# Antibody recognition of ribosomal protein eL33A

A histidine near the N terminus of eL33A, a protein of the eukaryotic large ribosomal subunit, lies between the two variable domains of a designed antibody Fv, touched by both VH and VL. Its ring offers both a flat face for packing and nitrogens for hydrogen bonding. The rest of the site combines aromatic and aliphatic side chains with several arginines.

Target sequence: MAESHRLYVKGKHLSYQRSKRVNNPNVSLIKIEGVATPQDAQFYLGKRIAYVYRASKEVRGSKIRVMWGKVTRTHGNSGVVRATFRNNLPAKTFGASVRIFLYPSNI

Starting design: VH: QVQLQQWGAGLLKPSETLSLTCAVYGGSFRHAIYSWIRQPPGKGLEWIGEIWDGGIAYYNPSLKSRVTMSVDTSKNQFSLKVSSVTAADTAVYFCARLGILETDEFVWGKGTTVTVSS VL: QSVLTQPPSASGTPGQRVSISCSGSSSDVNLLYVWWYQQLPGTAPKLLIFLNNRRPSGVPDRFSGSKSGTSASLAISGLRSEDEADYYCAAFGFGLPPPVFGTGTKVTVL

Here is the predicted structure of the unmutated complex.
């Protein structure tokens, strides 16, 4: 089936990073679709990441809201990455979709 | 559906500055990546650079010293400037928009022919 | 320097299958995500394939893409006269500079 073009790959907000027995909500763990090793995950370091949601109130002509962040480093051995957001993702977004943009290609 | 209209001076002398503008209509200017691509006569496509709607720009390293891109959100426009042009800058210049939302389309402008005289 | 190399030309008769390769210039290049564009004479490029093998709405399923490590391929099955055009790949991956287009392939329908 044909799809709308996209310059991003899909991911999932898994959880916050844990420090000892304490969650660190400043750092979110992201599973990127199709990424199973830390070697493959390295491509995504520095990529912009977005949590896109629809709000009830229109702002500047759109109900679509975006929380921006970036992929900061690999996590573990299964291809999970760490990301930070300008405003921390709320815990209610665990399991929610995020978008990892392939531009810019450098870092 | 989103459409792009582009314009700018098509005939330049060497050392002048090329200035092109692209306007977005039929959709939101926000939440998008804006690019310029050029194609010299009889040759392939060359990516010039991209700018995000927040003003962060990335340029082709071979052109970076001479290229500036900008956005004007009040007019829903983005622009390209190429300084110190030479005959090698003769090409068709395309603007392009890629939205980050699920329903957005990747859209190209129709192109602007730019000729740098000798 | 890393470039994306395509054969300069390819040809076939109506109904045939034509394949176009796109590869990095060295063994260090690993293509992760590949785009393919069609450019008819005098027009802007049109997107055919994104993210290796996905088709945007409106692109016939006779266009297909695949990739393997350092190379990618666009295949055109059931070749038609309107497929005569230039075709370009573009890619993101390890060992590649910022996004660049491939060198281009002119497809001729005989």
């Amino acid at each position: 089936m044909a799809e709308s073009h996209r310059l991003y790959v899909k991911g999932k907000h898994l959880s916050y990073q844990r420090s000892k027995r304490v969650n660190n909500p400043n750092v979110s763990l992201i599973k990127i679709e199709g990424v199973a090793t830390p070697q493959d995950a390295q491509f995504y370091l520095g990529k912009r990441i977005a949590y896109v949601y629809r709000a009830s109130k229109e702002v500047r002509g759109s109900k679509i809201r975006v929380m921006w962040g970036k992929v900061t480093r690999t996590h573990g051995n299964s291809g999970v990455v760490r990301a930070t957001f300008r405003n921390n993702l709320p815990a209610k977004t665990f399991g929610a979709s995020v978008r990892i943009f392939l531009y810019p290609s450098n870092i | 559906q989103v459409q792009l209209q582009q314009w700018g001076a098509g005939l330049l002398k060497p050392s002048e500055t090329l200035s092109l503008t692209c306007a977005v209509y039929g959709g939101s200017f926000r939440h998008a990546i804006y690019s310029w691509i050029r194609q010299p006569p009889g040759k392939g496509l060359e990516w010039i650079g991209e700018i995000w709607d927040g003003g962060i720009a990335y340029y082709n390293p071979s052109l970076k010293s001479r290229v500036t891109m900008s956005v004007d959100t009040s007019k829903n426009q983005f622009s390209l400037k190429v300084s110190s042009v030479t005959a090698a800058d003769t090409a068709v210049y395309f603007c392009a928009r890629l939205g980050i939302l699920e329903t957005d389309e990747f859209v190209w402008g129709k192109g602007t022919t730019v000729t740098v005289s000798s | 320097q890393s470039v994306l190399t395509q054969p300069p030309s390819a040809s076939g008769t109506p109904g045939q299958r034509v394949s176009i390769s796109c590869s990095g210039s060295s063994s260090d290049v690993n293509l992760l995500y590949v785009w393919w564009y069609q450019q008819l004479p005098g027009t802007a490029p049109k997107l055919l394939i994104f993210l290796n093998n996905r088709r945007p709405s409106g692109v016939p399923d006779r266009f297909s893409g695949s990739k393997s490590g350092t190379s990618a391929s666009l295949a055109i099955s059931g070749l038609r006269s309107e497929d005569e055009a230039d075709y370009y790949c573009a890619a993101f991956g390890f060992g590649l500079p910022p996004p660049v287009f491939g060198t281009g392939t002119k497809v001729t329908v005989l």

Every structure and binding outcome described here comes from computational prediction rather than measurement. Residues are numbered sequentially along each chain, not by an antibody scheme. Each trial is compared with the baseline, the best design up to that point.

## Trial 1: VH p.Arg30Gln + VL p.Leu51Tyr

With VH p.Arg30Gln + VL p.Leu51Tyr, the modelled interface deteriorates sharply. In the baseline, VH Arg30 in CDR-H1 sits near the like charge of target Arg60, and VL Leu51 in CDR-L2 rests against target Arg6. The variant cannot be placed reliably, so its contacts are unknown.

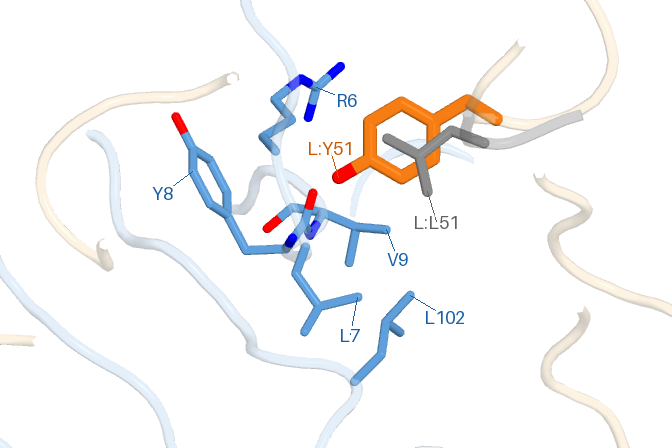
VL p.Leu51Tyr overlaid on the baseline pose, with the old side chain gray, the new one orange, and target residues including Arg6, Val9 and Leu102 blue. Dashes in these pictures mark polar contacts in a single prediction; the text goes by what most predictions agree on, which may be fewer bonds.

## Trial 2: VH p.Arg30Gln

Alone, VH p.Arg30Gln scores level with the baseline. Glutamine removes the charge near target Arg60 and only grazes that residue and Val59. This tolerance suggests that the bulky tyrosine at VL 51 accounts for the preceding loss.

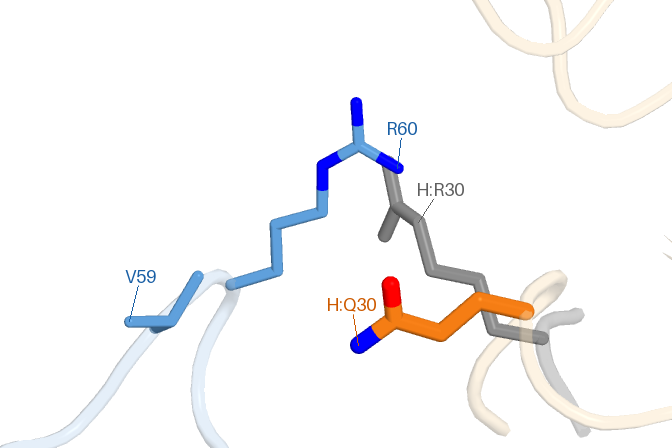
VH p.Arg30Gln beside target Val59 and Arg60.

## Trial 3: VH p.Ile100Tyr + VH p.Phe106Ser

The CDR-H3 pair VH p.Ile100Tyr + VH p.Phe106Ser is predicted to destabilize the complex severely. VH Ile100 lies against target Trp68 and Phe101 and makes a backbone hydrogen bond to Arg99, while VH Phe106 covers target His5. No dependable arrangement emerges for the variant. Tyrosine may crowd the aromatic patch, or serine may be too short to cover the histidine.

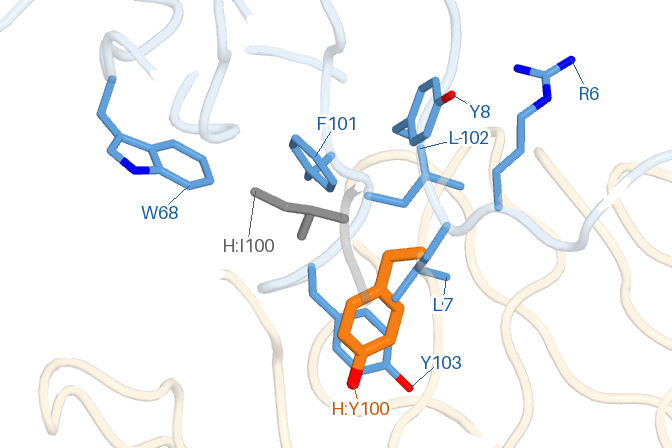
VH p.Ile100Tyr overlaid on the baseline pose, near target Trp68, Phe101 and Tyr103.

## Trial 4: VH p.Leu98Asn

VH p.Leu98Asn is computed to be favorable and enters the baseline. This CDR-H3 leucine touches target His5 and Leu7, whereas asparagine keeps only the Leu7 contact. The contacts do not explain the gain, although a polar amide may be a better neighbor for histidine.

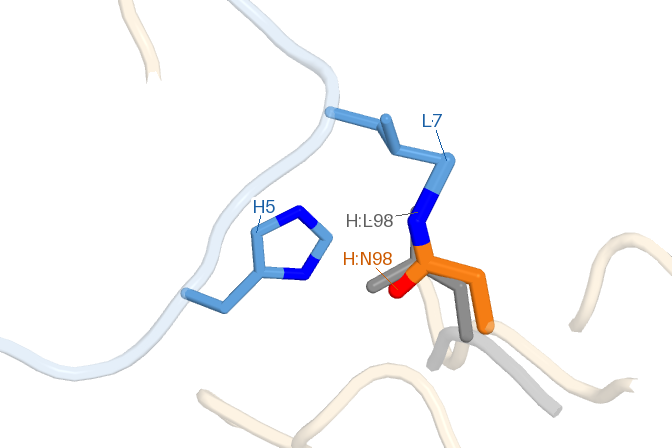
VH p.Leu98Asn with target His5 and Leu7.

## Trial 5: VL p.Tyr33Asn + VL p.Pro56Gly

After VL p.Tyr33Asn + VL p.Pro56Gly, the modelled interaction gets much weaker. VL Tyr33 in CDR-L1 nestles among target Val9, Phe43, Tyr44 and Leu102 and hydrogen-bonds to Tyr44. VL Pro56 in CDR-L2 merely brushes target Ala2 and Glu3. The variant's placement is uncertain, but loss of the ring from a hydrophobic cluster seems the likelier cause.

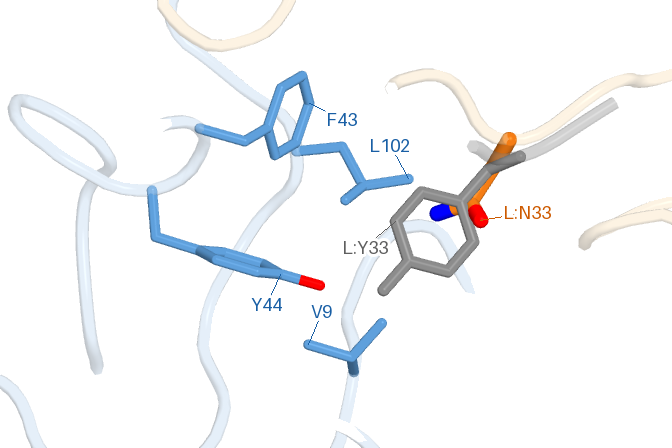
VL p.Tyr33Asn overlaid on the baseline pose, among target Val9, Phe43, Tyr44 and Leu102.

## Trial 6: VH p.Arg30Tyr + VL p.Leu51Ile

VH p.Arg30Tyr + VL p.Leu51Ile leaves the modelled interface essentially unchanged and is not retained. VH Tyr30 gives up the contact with target Arg60 and finds no lasting partner. VL Ile51 meets target Arg6 as leucine does, consistent with a position that accepts aliphatic side chains of this size.

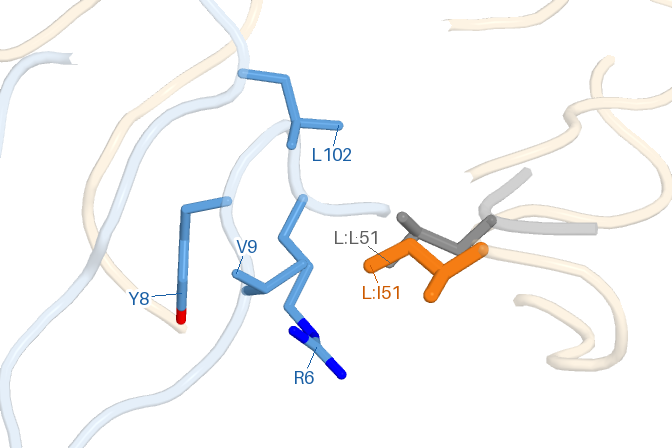
VL p.Leu51Ile near target Arg6, Tyr8, Val9 and Leu102.

## Trial 7: VH p.Leu101Phe + VL p.Gly93Ile

The combination VH p.Leu101Phe + VL p.Gly93Ile scores far below the baseline. Beforehand, VH Leu101 in CDR-H3 contacts target Ile64, and VL Gly93 in CDR-L3 skims target Phe43. Afterward, the complex has no trustworthy geometry. Both substitutions add bulk, and replacing glycine also restricts the backbone, so either could disturb the fit.

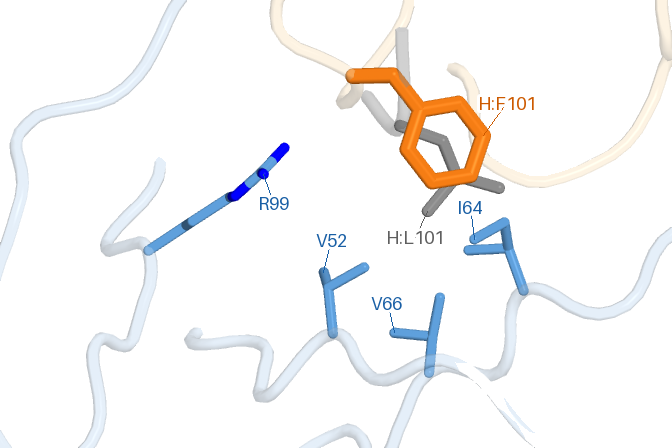
VH p.Leu101Phe with target Val52, Ile64, Val66 and Arg99.

## Trial 8: VL p.Pro98Ser

VL p.Pro98Ser is computed to be neutral, and the baseline stands. The CDR-L3 proline scarcely reaches target Ser105, while serine forms a backbone hydrogen bond to it. The new bond may only offset the cost of displacing water or loosening the loop.

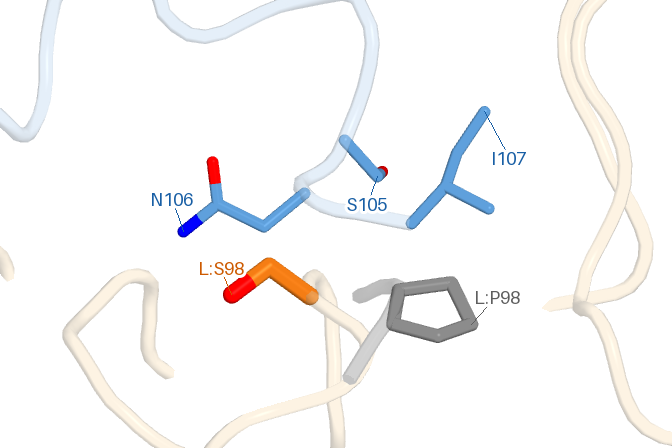
VL p.Pro98Ser beside target Ser105, Asn106 and Ile107.

## Trial 9: VH p.Ile33Gly + VL p.Arg55Trp

With VH p.Ile33Gly + VL p.Arg55Trp, the modelled interaction gets weaker. Glycine in CDR-H1 loses the isoleucine's packing against target Tyr103. VL Trp55 in CDR-L2 keeps the backbone bond to target Glu3, adds one to Met1, and lies against Met1 and Ala2.

Elsewhere, VH Phe106 gains contact with target Leu7, but VH Trp52 leaves target Arg48 and Tyr103, and VL Ser57 loses its backbone bond to target Glu3. New contacts at a potentially mobile chain end apparently fail to repay these losses.

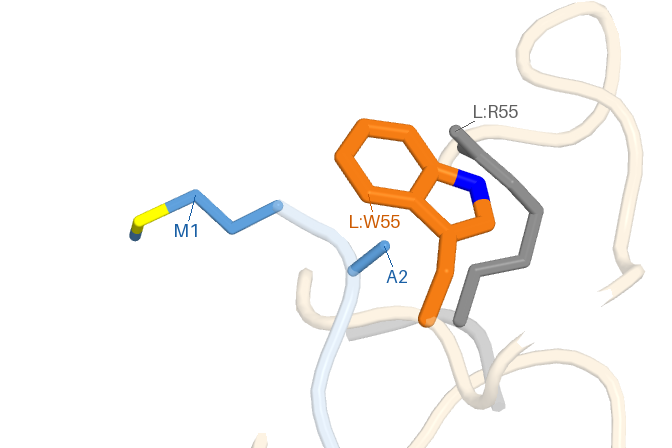
VL p.Arg55Trp with target Met1 and Ala2.

## Trial 10: VH p.Glu105Asp + VL p.Arg54Lys

VH p.Glu105Asp + VL p.Arg54Lys scores about even with the baseline and is set aside. Neither acid at VH 105 in CDR-H3 engages the target steadily. In CDR-L2, lysine reproduces the arginine's packing and salt bridge with target Glu3, as well as its proximity to target Arg6. Conserving the charge appears sufficient here.

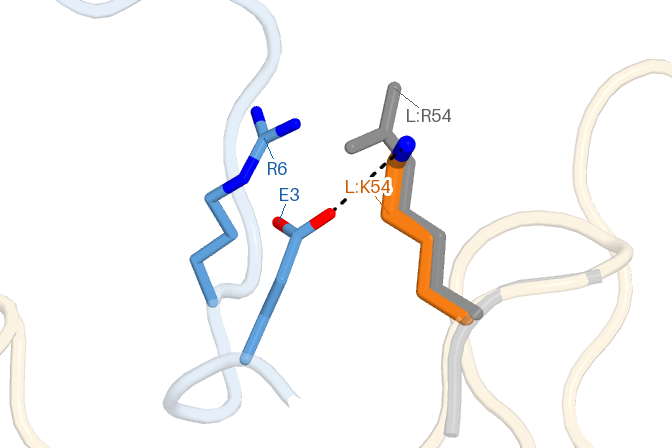
VL p.Arg54Lys near target Glu3 and Arg6.

## Trial 11: VH p.Asp104Arg + VL p.Gly93Tyr

Together, VH p.Asp104Arg + VL p.Gly93Tyr are computed to be strongly unfavorable. VH Asp104 in CDR-H3 and VL Gly93 have only glancing contact with target His5 and Phe43, respectively, and the variant finds no well-defined position. The charge reversal may contribute. However, this pair and that of trial 7 both put bulk at VL 93, suggesting little room there.

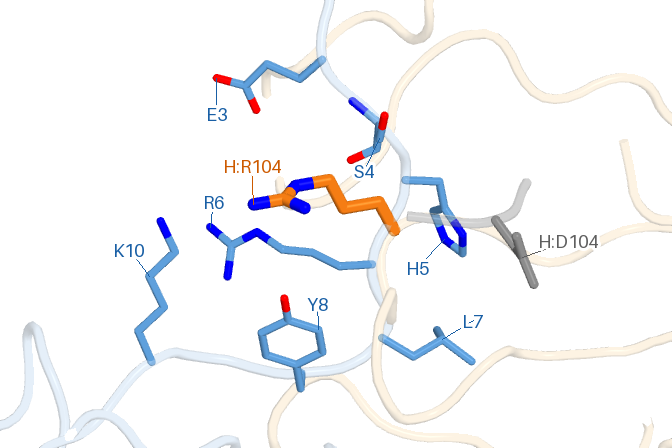
VH p.Asp104Arg overlaid on the baseline pose, near target Glu3, His5, Arg6 and Lys10.

## Trial 12: VL p.Tyr33Phe + VL p.Leu51Val

Under VL p.Tyr33Phe + VL p.Leu51Val, the modelled interface deteriorates greatly. Phenylalanine lacks the hydroxyl available for bonding to target Tyr44, and valine shortens the side chain resting on target Arg6. The prediction is too uncertain to show new contacts. Tolerance of isoleucine at VL 51 points toward the missing hydroxyl, but valine is not tested alone.

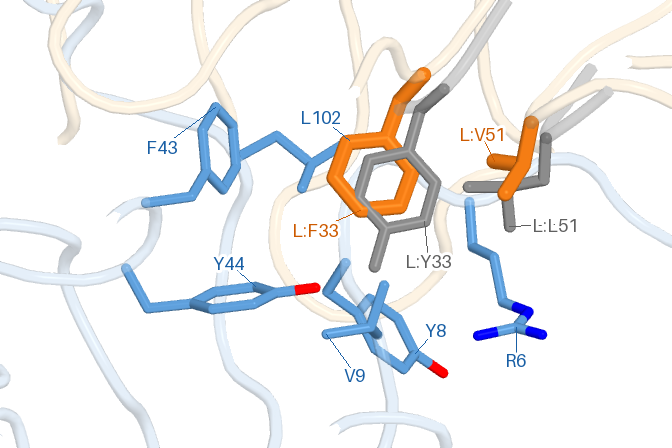
VL p.Tyr33Phe + VL p.Leu51Val overlaid on the baseline pose, with target Arg6, Phe43 and Tyr44.

## Trial 13: VL p.Phe50Tyr

The framework substitution VL p.Phe50Tyr is predicted to destabilize the complex. Phenylalanine lies along target Glu3, Ser4 and His5, while tyrosine bonds to the Ser4 backbone and contacts His5 and Arg6. Meanwhile, VL Trp35 loses its hydrogen bond and packing with target His5, and VL Arg55 loses its backbone bond to target Glu3. Accommodating the hydroxyl seems to shift the target's N-terminal segment away from existing partners.

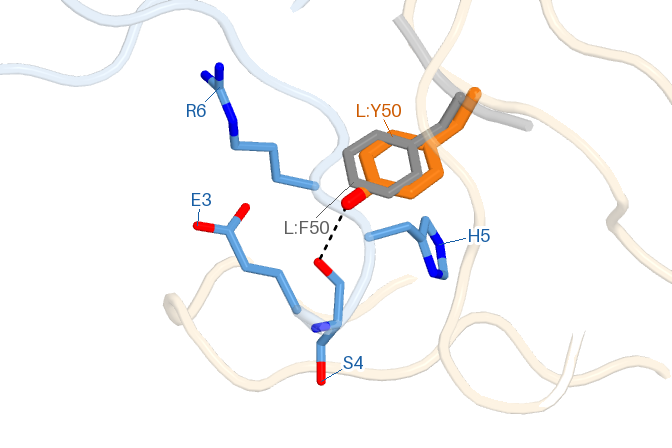
VL p.Phe50Tyr alongside target Glu3, Ser4, His5 and Arg6.

## Trial 14: VH p.Gly54Asp + VL p.Pro98Gly

With VH p.Gly54Asp + VL p.Pro98Gly, the modelled interface improves, and both substitutions are carried forward. Where glycine in CDR-H2 has no steady partner, VH Asp54 forms a salt bridge with target Arg48. VL Gly98 turns a marginal contact with target Ser105 into a backbone hydrogen bond, and VH Asn98 gains a hydrogen bond to target His5. A similar Ser105 bond brings no benefit in trial 8, so the salt bridge is the more plausible contributor, though it is not isolated.

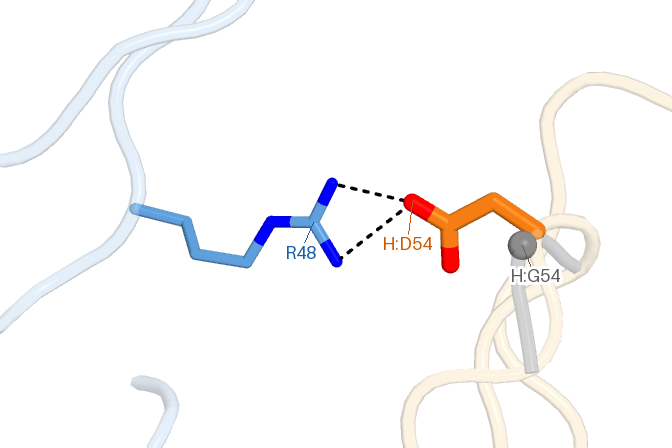
VH p.Gly54Asp with target Arg48.

## Trial 15: VL p.Leu32Val + VL p.Phe92Ala

VL p.Leu32Val + VL p.Phe92Ala leaves the modelled interaction about as strong as before, so the baseline stays. VL Val32 in CDR-L1 preserves the contact with target Phe43. In CDR-L3, phenylalanine contacts target Leu102 and Tyr103, whereas alanine contacts Phe43. The contacts give no clear reason why losing the ring costs so little.

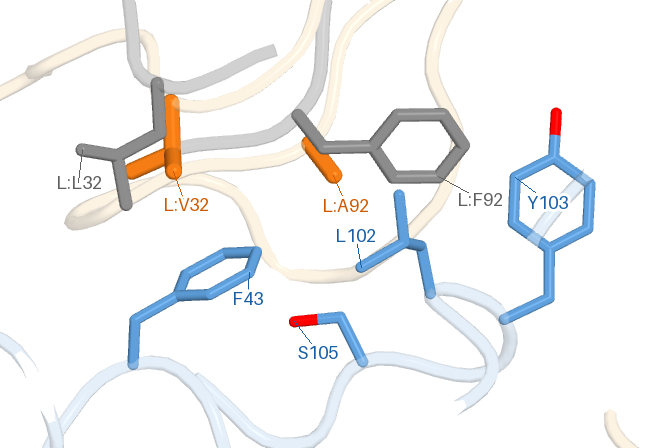
VL p.Leu32Val + VL p.Phe92Ala with target Phe43, Leu102, Tyr103 and Ser105.

## Trial 16: VH p.Asp54Arg + VH p.Asn98Trp

The variant VH p.Asp54Arg + VH p.Asn98Trp scores far below the baseline. VH Arg54 forfeits the salt bridge to target Arg48 and brings positive charge near target Arg86. VH Trp98 touches target His5 and Leu7 but lacks the asparagine's hydrogen bond. Packing also disappears between VH Trp52 and target Tyr103, and between VL Trp35 and target His5. Repulsion and crowding may both contribute.

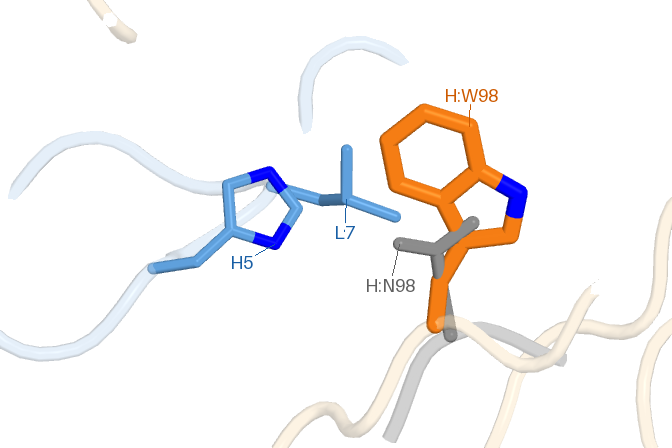
VH p.Asn98Trp beside target His5 and Leu7.

## Trial 17: VH p.Phe106Glu + VL p.Leu32Val

VH p.Phe106Glu + VL p.Leu32Val is predicted to stabilize the complex, and the pair joins the baseline. VH Glu106 still lies against target His5 and VL Val32 against target Phe43, so the contacts leave the gain unexplained. A carboxylate may complement the histidine electrostatically. The valine's presence in the neutral pair of trial 15 fits that reading without proving it.

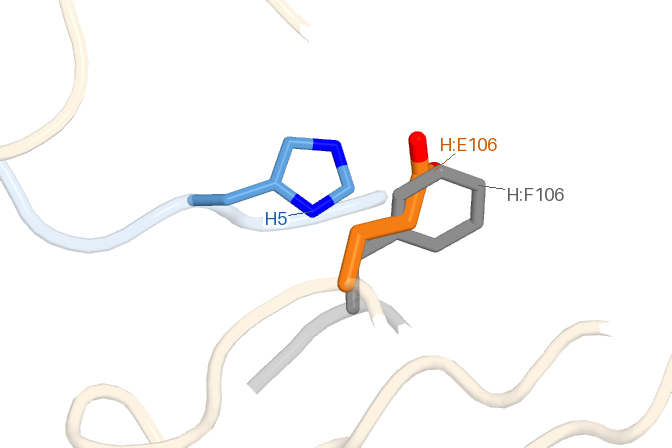
VH p.Phe106Glu with target His5.

## The resulting design

The best design carries VH p.Gly54Asp + VH p.Leu98Asn + VH p.Phe106Glu + VL p.Leu32Val + VL p.Pro98Gly. It scores far above the starting design, and its interface is predicted with moderate confidence.

Final design: VH: QVQLQQWGAGLLKPSETLSLTCAVYGGSFRHAIYSWIRQPPGKGLEWIGEIWDDGIAYYNPSLKSRVTMSVDTSKNQFSLKVSSVTAADTAVYFCARNGILETDEEVWGKGTTVTVSS VL: QSVLTQPPSASGTPGQRVSISCSGSSSDVNLVYVWWYQQLPGTAPKLLIFLNNRRPSGVPDRFSGSKSGTSASLAISGLRSEDEADYYCAAFGFGLPGPVFGTGTKVTVL

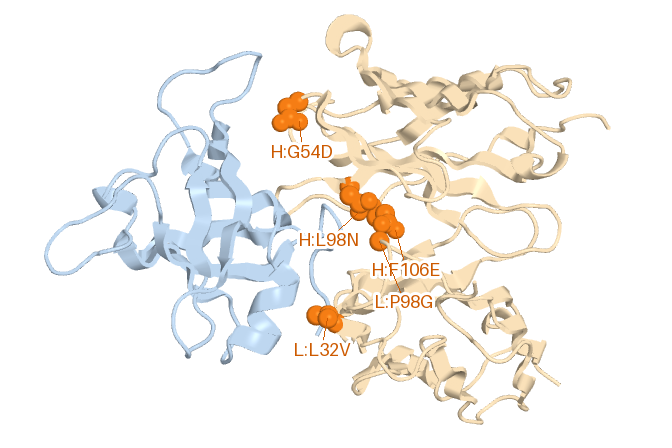
The whole final complex, with the target pale blue, the binder pale orange, and side chains that differ from the start as orange spheres.

## What eL33A asks of a binder

Around target His5, the predictions favor polar partners from VH and aromatic ones from VL. VH Asn98 and VL Trp35 supply hydrogen bonds, while VH Glu106 and VL Phe50 provide packing. Nearby, target Glu3 takes backbone bonds from VL 55 and 57 and a salt bridge from either arginine or lysine at VL 54.

On the hydrophobic surfaces, the favored models keep VL Tyr33, with its hydroxyl, against target Phe43 and Tyr44. They also keep VH Trp52 and Ile100 against target Trp68 and Phe101, with aliphatic side chains at VH 33 and 101. An aspartate at VH 54 complements target Arg48 and Arg86. VH 30 and VL 98 tolerate varied side chains.

The predictions disfavor tyrosine at VL 50. With less certainty, because the evidence comes from paired substitutions, they also disfavor positive charge at VH 54 and large rings at VH 98 or VL 51, as well as bulk in place of VL Gly93. Overall, they favor matching local size and charge while preserving neighboring contacts over simply adding hydrogen bonds.